The target is a cytochrome P450 protein from Botryosphaeriaceae.

Target sequence, possibly a single domain: MKFSLSFTPVTLALVHHVTAAAIKPRADGFKLYAYGHDLSEGLDVFLADGVAYAGKQAPSNASSVSNITLSTADSESGTWTVTTDSGDTFNWGIASSGSALETVGVANSSSSMNTTGFGLYGAWAYHLSDAGEIEMNYRAVSTGVDDLYVIKWAPSATVDDSALLINLRTASPVPITDKNKNRNRH

Starting nanobody binder, numbered sequentially along the chain: EVQVVESGGGLVQPGGSLRLSCAASGFTLSSSELIIGWYRQAPGNQHERVAIITDGGLTRYPDSVKGRFTISRDNAKNTGYLQMNSLKSEDTAVYYCATYTIVGGKVSDTYWGQGTQVTVSS

The predicted pose of the binder on its target:
Amino acid sequence: MKFSLSFTPVTLALVHHVTAAAIKPRADGFKLYAYGHDLSEGLDVFLADGVAYAGKQAPSNASSVSNITLSTADSESGTWTVTTDSGDTFNWGIASSGSALETVGVANSSSSMNTTGFGLYGAWAYHLSDAGEIEMNYRAVSTGVDDLYVIKWAPSATVDDSALLINLRTASPVPITDKNKNRNRH
Amino acid sequence: EVQVVESGGGLVQPGGSLRLSCAASGFTLSSSELIIGWYRQAPGNQHERVAIITDGGLTRYPDSVKGRFTISRDNAKNTGYLQMNSLKSEDTAVYYCATYTIVGGKVSDTYWGQGTQVTVSS
Repeated sequence: MKFSLSFTPVTLALVHHVTAAAIKPRADGFKLYAYGHDLSEGLDVFLADGVAYAGKQAPSNASSVSNITLSTADSESGTWTVTTDSGDTFNWGIASSGSALETVGVANSSSSMNTTGFGLYGAWAYHLSDAGEIEMNYRAVSTGVDDLYVIKWAPSATVDDSALLINLRTASPVPITDKNKNRNRH
Repeated sequence: EVQVVESGGGLVQPGGSLRLSCAASGFTLSSSELIIGWYRQAPGNQHERVAIITDGGLTRYPDSVKGRFTISRDNAKNTGYLQMNSLKSEDTAVYYCATYTIVGGKVSDTYWGQGTQVTVSS
């Protein structure tokens, strides 16, 4: 009756109080920003033609580009509503096509997207799979334009070399100044 | 020092019910900061997650227990619960509570209890 060694006892270092740094979105909405070790800085998340992008400029061939505000429509199912600049609303989703890199964006009536399981832990966006795994499998795929990436989702731990690991956060980027350059951190 | 203690196990007949408790002490949590999972392990088997509840209240269950087990939490007491109904002999195992957080974009290491035995037999 031995407990599996895959569960190593955790050193008790962090539990005397809740940190004051827990970041909560506003009750009426939040923004998402993409962060990654390989990104120059945090990038705004926006929609172009229903697909999530992270960047400082719109893709040149997009017919429709919008900033977005997200809100939790139902915390128990983990459904997020995306509101565009026009005021139209959609559900945030991850495609379920069987691809190694799934499209992230908004669901429409004909799409096979997973629109449940989304949540925030402080400022960190996660997805709870149907199997009960907490996942943060967002990726950034270069468009070939500086600071412009398509956001994808990697359903398995195996990742394409062309897809950068990122996290989506509600915390906006802090501009880098000369004083802040010496505080570079990862 | 953080401690996690499971309780509420016991011997029960098939079709019976038990409510397990997972008491955490040695820290104070906001209502939204712990993720709580219940796991079980029978002799000779690998461990299995049977329920998870996130800080926001989102839950998941494997098909083997869905509809029979219900996870809940009382953040004021730093306590998680597992209500187990319609118990079957296959549910016989040691049940463990795990608590963990997300730190720096990763699931942090967790705190585990010593487990509580559940035995379902006629």

All structures and binding outcomes described here are computed predictions, and none comes from an experiment.

The first variant, I52D, is predicted to destabilize the complex severely. In the starting design, Ile52 of the binder's CDR2 loop rests against target Leu128, whereas the variant cannot be placed reliably on the target. A charged carboxylate is probably a poor replacement for a hydrocarbon side chain beside this leucine.

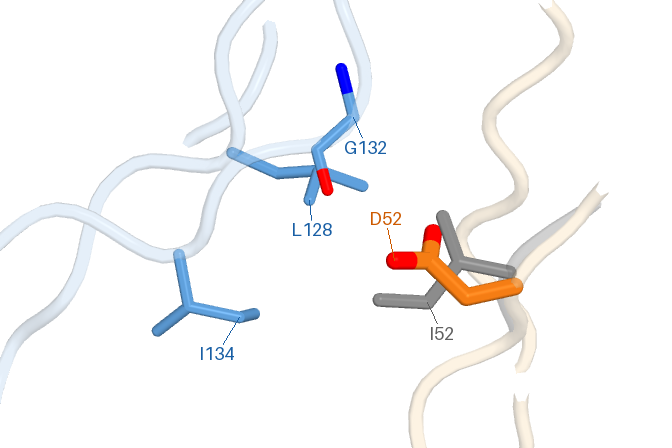
I52D laid onto the parent's pose near target Leu128 and Ile134, with the old side chain in gray, the new one in orange and target residues in blue. These views use one predicted model apiece and draw its polar contacts as dashes; only those that persist from model to model count as bonds in the text.

D55I/I102K/D109Y underperforms the starting design in silico by a wide margin. In the parent, binder Asp55 lies against target Tyr121, and Ile102 in CDR3 meets target Tyr121, Tyr126 and Met136, while binder Asp109 has no persistent contact. Placing a charged lysine among those aromatic and nonpolar groups may be costly, but the variant has no dependable structure and the substitutions cannot be separated.

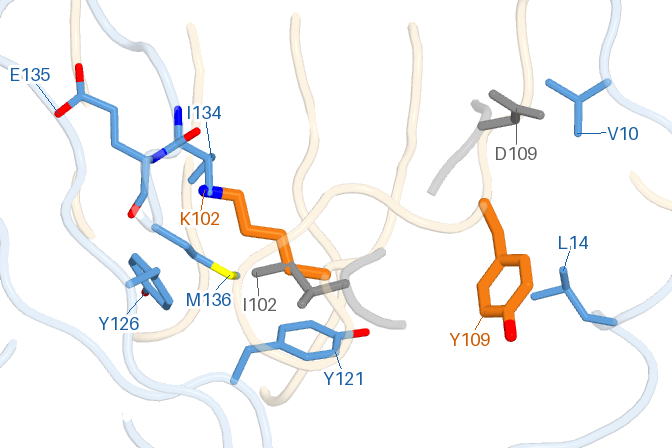
D109Y and I102K laid onto the parent's pose, with target residues including Tyr121, Tyr126 and Met136.

With T28S/T101R/T110Y, the modelled interface deteriorates sharply. Of these threonines, only Thr101 in CDR3 consistently touches the target, at Tyr121. A long, charged arginine may fit badly there, although the variant's binding mode is too uncertain to confirm this.

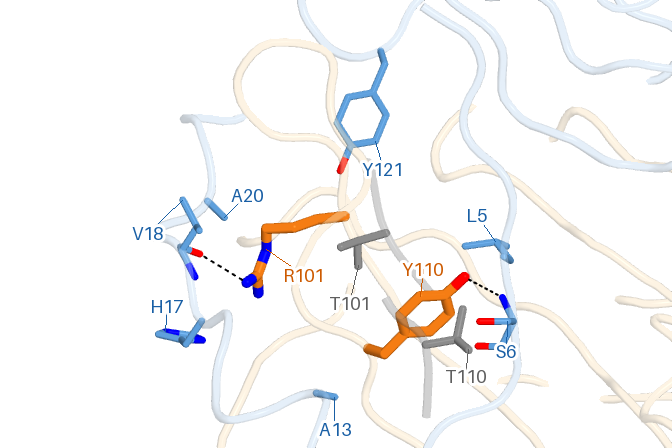
T110Y and T101R, with target residues including Leu5, His17 and Tyr121.

The CDR2 variant D55L/G56E/L58Y is much less likely to bind, by the model. In the parent, Asp55 contacts target Tyr121, Gly56 grazes target Ser75, and Leu58 sits against target Ser77, Gly117 and Leu128. The variant adds bulk and moves a negative charge along this loop, and either change could explain why it finds no well-defined position.

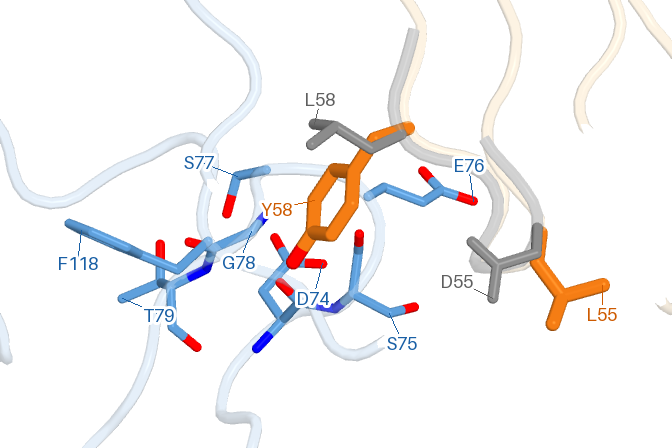
L58Y and D55L laid onto the parent's pose, with target Asp74 through Thr79 and Phe118.

L58H alone is computed to be strongly unfavorable. No reliable complex emerges once histidine replaces the leucine that contacts target Ser77, Gly117 and Leu128. A flat, polar ring presumably matches this surface less well than a branched aliphatic group.

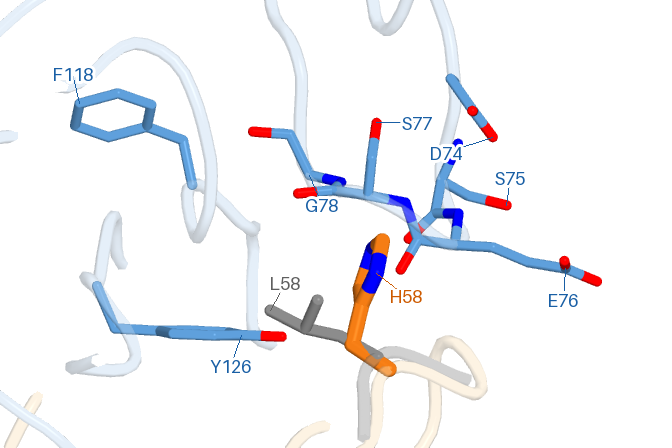
L58H laid onto the parent's pose, with target residues including Ser77, Gly78 and Phe118.

F27Y/L58G greatly underperforms in silico, so the starting design remains the parent. Binder Phe27 in CDR1 has no lasting contact in that design, whereas glycine at 58 removes the side chain that meets target Leu128 and its surroundings. Lost packing is the likelier cause, though the variant's placement is unresolved and F27Y may contribute.

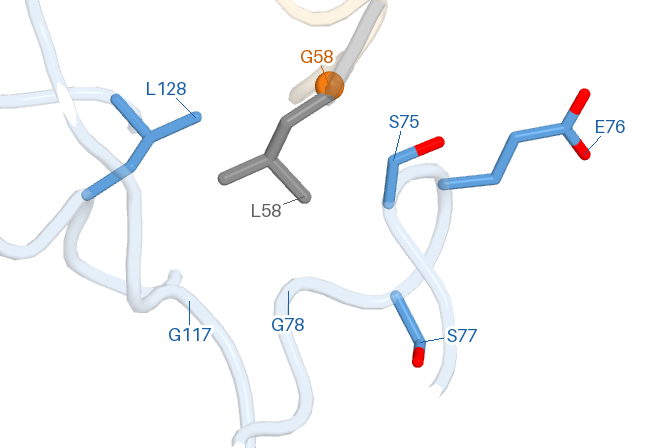
L58G laid onto the parent's pose near target Ser77, Gly117 and Leu128.

G56N is predicted to stabilize the complex, and this variant becomes the parent. Where glycine only brushes target Ser75, Asn56 forms hydrogen bonds to the backbone of target Leu120 and to target Tyr126. Its small, neutral amide can both donate and accept hydrogen bonds, which appears to suit the polar groups along these target strands.

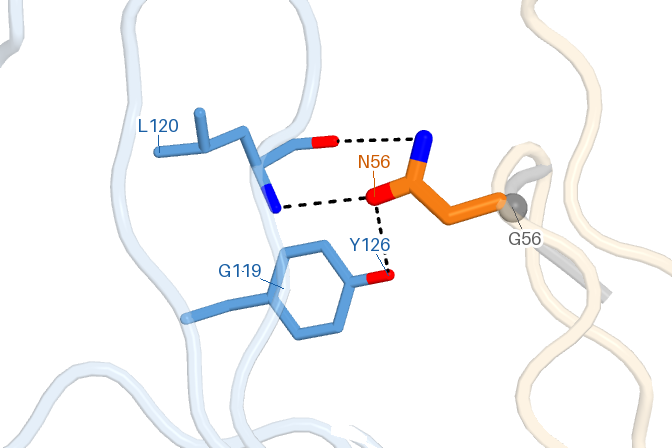
G56N with target Gly119, Leu120 and Tyr126.

Against this new parent, N56I/L58V is far less likely to bind, by the model. An isoleucine side chain cannot reproduce the hydrogen bonds from Asn56 to target Leu120 and Tyr126, and valine has less reach than leucine toward target Ser77 and Leu128. Both losses may matter, but there is no trustworthy structure to distinguish them.

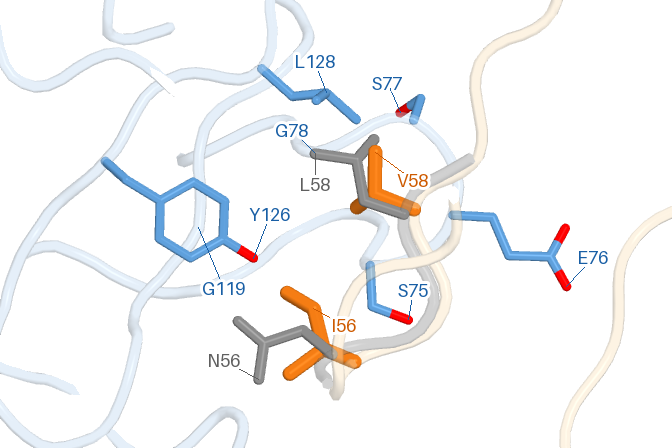
L58V and N56I laid onto the parent's pose, with target residues including Ser77, Tyr126 and Leu128.

With D55N/Y100F, the modelled interface improves, and both substitutions join G56N in the parent. Asn55 keeps the aspartate's contact with target Tyr121 and adds hydrogen bonds to target Tyr126 and the Leu120 backbone. In CDR3, Phe100 lightly touches target Phe3 and Ile134, where tyrosine has no regular partner. The amide's ability to donate hydrogen bonds is a plausible explanation, but the binder also shifts and neither substitution is tested alone.

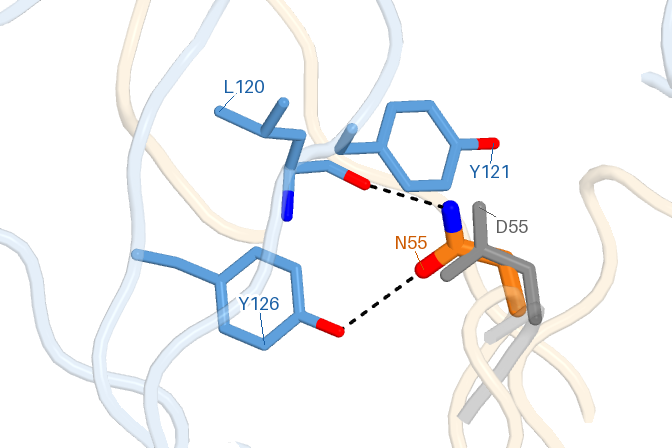
D55N with target Leu120, Tyr121 and Tyr126, the old binder laid onto the new pose.

L34Y/K106R is computed to be unfavorable. Tyr34 in CDR1 gains a faint contact with target Tyr121 that leucine lacks, and Arg106 in CDR3 loses the lysine's marginal contact with target Met136. As the binder moves, its Ile102 gains a backbone hydrogen bond to target Tyr121 but leaves Tyr126. Binder Asn55 also loses its bond to Tyr126, and Thr101 its contact with Tyr121, so the cost may be largely indirect.

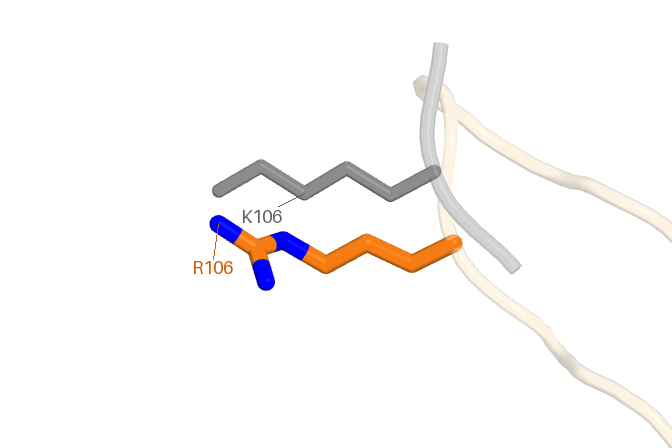
K106R, with no target residue near enough to be drawn.

L34Y/N56G/T101G performs about as well as the parent in silico and is not carried forward. The binder repositions, with Tyr34 and Gly101 only skimming target Tyr121. Gly56 gives up the hydrogen bonds to target Leu120 and Tyr126 for a slight touch on Ser75, and binder Asn55 loses its bond to Tyr126. The contacts do not explain why these losses are tolerated, but Asn56 is evidently dispensable in this combination.

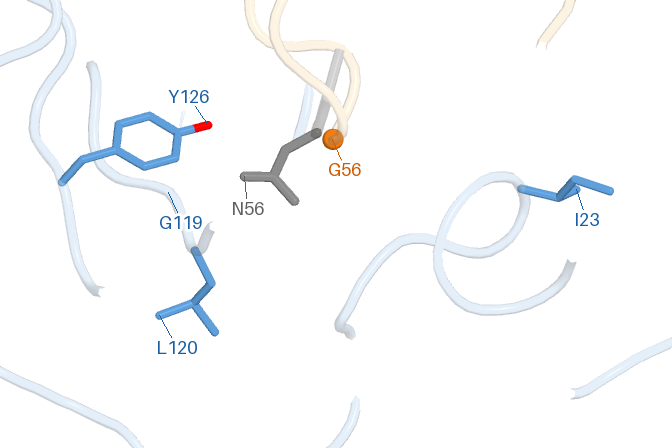
N56G with target Ile23, Gly119, Leu120 and Tyr126.

F27V/L29T/N55M is predicted to destabilize the complex greatly. In the current parent, Phe27 grazes target Val10 and Thr11, and Leu29 shares a backbone-to-backbone hydrogen bond with Thr11. These CDR1 contacts disappear in the shifted variant, where Thr29 just reaches target Tyr121. Met55 lies against target Tyr121 and Tyr126 without the asparagine's hydrogen bonds. Elsewhere, binder Ile52 replaces Ile102 against target Ile134, and Thr101 leaves Tyr121. The lost hydrogen bonds in either loop could underlie the decline.

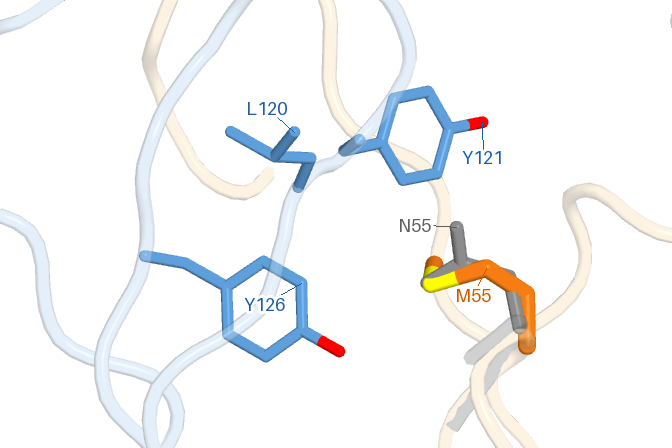
N55M with target Leu120, Tyr121 and Tyr126.

G105M is computed to be roughly neutral, and the parent is retained. Glycine at this CDR3 position makes only glancing contact with target Trp124, Met136 and Asn167, whereas methionine settles against all of them and Leu165. The binder also shifts and loses the contact between its Thr101 and target Tyr121, which may offset the added packing.

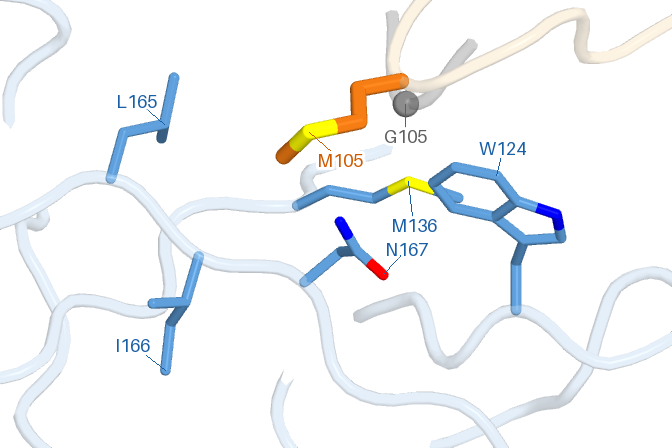
G105M with target residues including Trp124, Met136, Leu165 and Asn167.

On its own, L34Y underperforms the parent in silico. Tyr34 again makes only a faint contact with target Tyr121, and the binder moves. Hydrogen bonds involving backbone atoms appear from binder Ser32, Glu33 and Leu58 to target Tyr121, Gly122 and Ser75, respectively. However, the losses seen with L34Y/K106R recur at binder Asn55, Thr101 and Ile102. The larger ring seems to disturb contacts around the target's tyrosines, a cost that the accompanying glycines in L34Y/N56G/T101G may relieve.

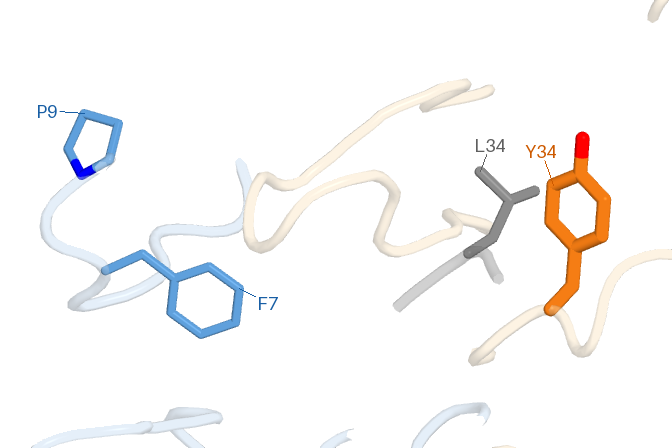
L34Y with target Phe7 and Pro9.

T101M/V107L/T110G outperforms the parent in silico and is adopted. Within CDR3, Met101 keeps the threonine's contact with target Tyr121, Leu107 keeps the valine's contact with target Ile134, and position 110 still has no consistent partner. The binder shifts, and its Ile102 loses contact with Ile134. Longer nonpolar side chains may cover the same target residues more fully, but no single substitution can be credited.

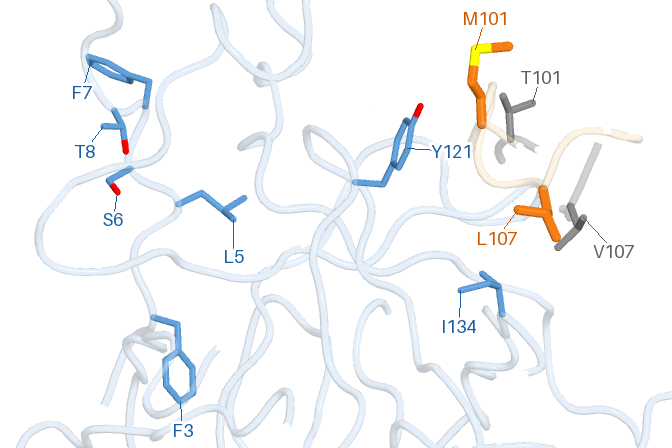
T101M and V107L, with target residues including Phe3, Tyr121 and Ile134.

The best design overall is therefore D55N/G56N/Y100F/T101M/V107L/T110G. By the model, it is far more likely to bind than the starting nanobody, and its interface is predicted with confidence.

Final sequence: EVQVVESGGGLVQPGGSLRLSCAASGFTLSSSELIIGWYRQAPGNQHERVAIITNNGLTRYPDSVKGRFTISRDNAKNTGYLQMNSLKSEDTAVYYCATFMIVGGKLSDGYWGQGTQVTVSS

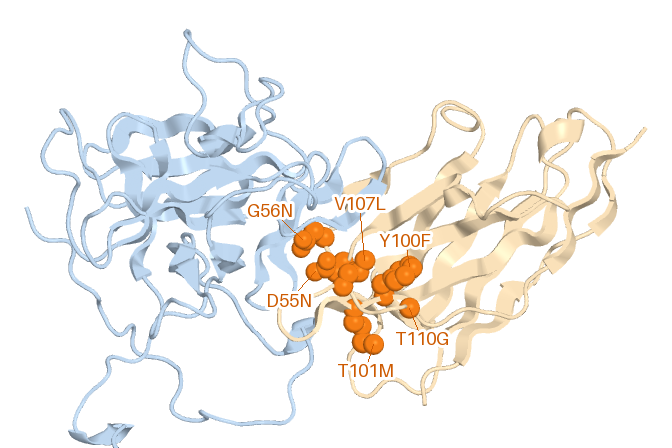
The whole final complex, with the target in pale blue, the binder in pale orange and side chains that differ from the start as orange spheres.

For this target, the predictions favor nonpolar side chains over the surface formed by Tyr121, Trp124, Tyr126, Leu128, Ile134 and Met136. Binder Ile35, Met101, Ile102 and Leu107 cover much of it, while Ile52 and Leu58 meet Leu128. Beside this patch, they favor small, neutral hydrogen-bonding residues in CDR2: Thr54, Asn55 and Asn56 all bond to target Tyr126, and the asparagines also reach the Leu120 backbone. Other polar contacts come from binder positions that are never varied. Glu33 bonds through its backbone to target Tyr121, framework Arg49 and Arg60 bond to the target backbone between Leu128 and Gly132, and Arg49 forms a salt bridge with target Glu133.

The predictions disfavor aspartate at binder position 52, tyrosine alone at 34, and every tested variant that replaces Leu58. Positive charges at 101 or 102 and hydrophobic residues at 55 also look risky, although that evidence comes only from combined substitutions. Extra contacts, such as those of Met105, bring no assured computed gain when they come at the expense of existing ones around target Tyr121 and Tyr126.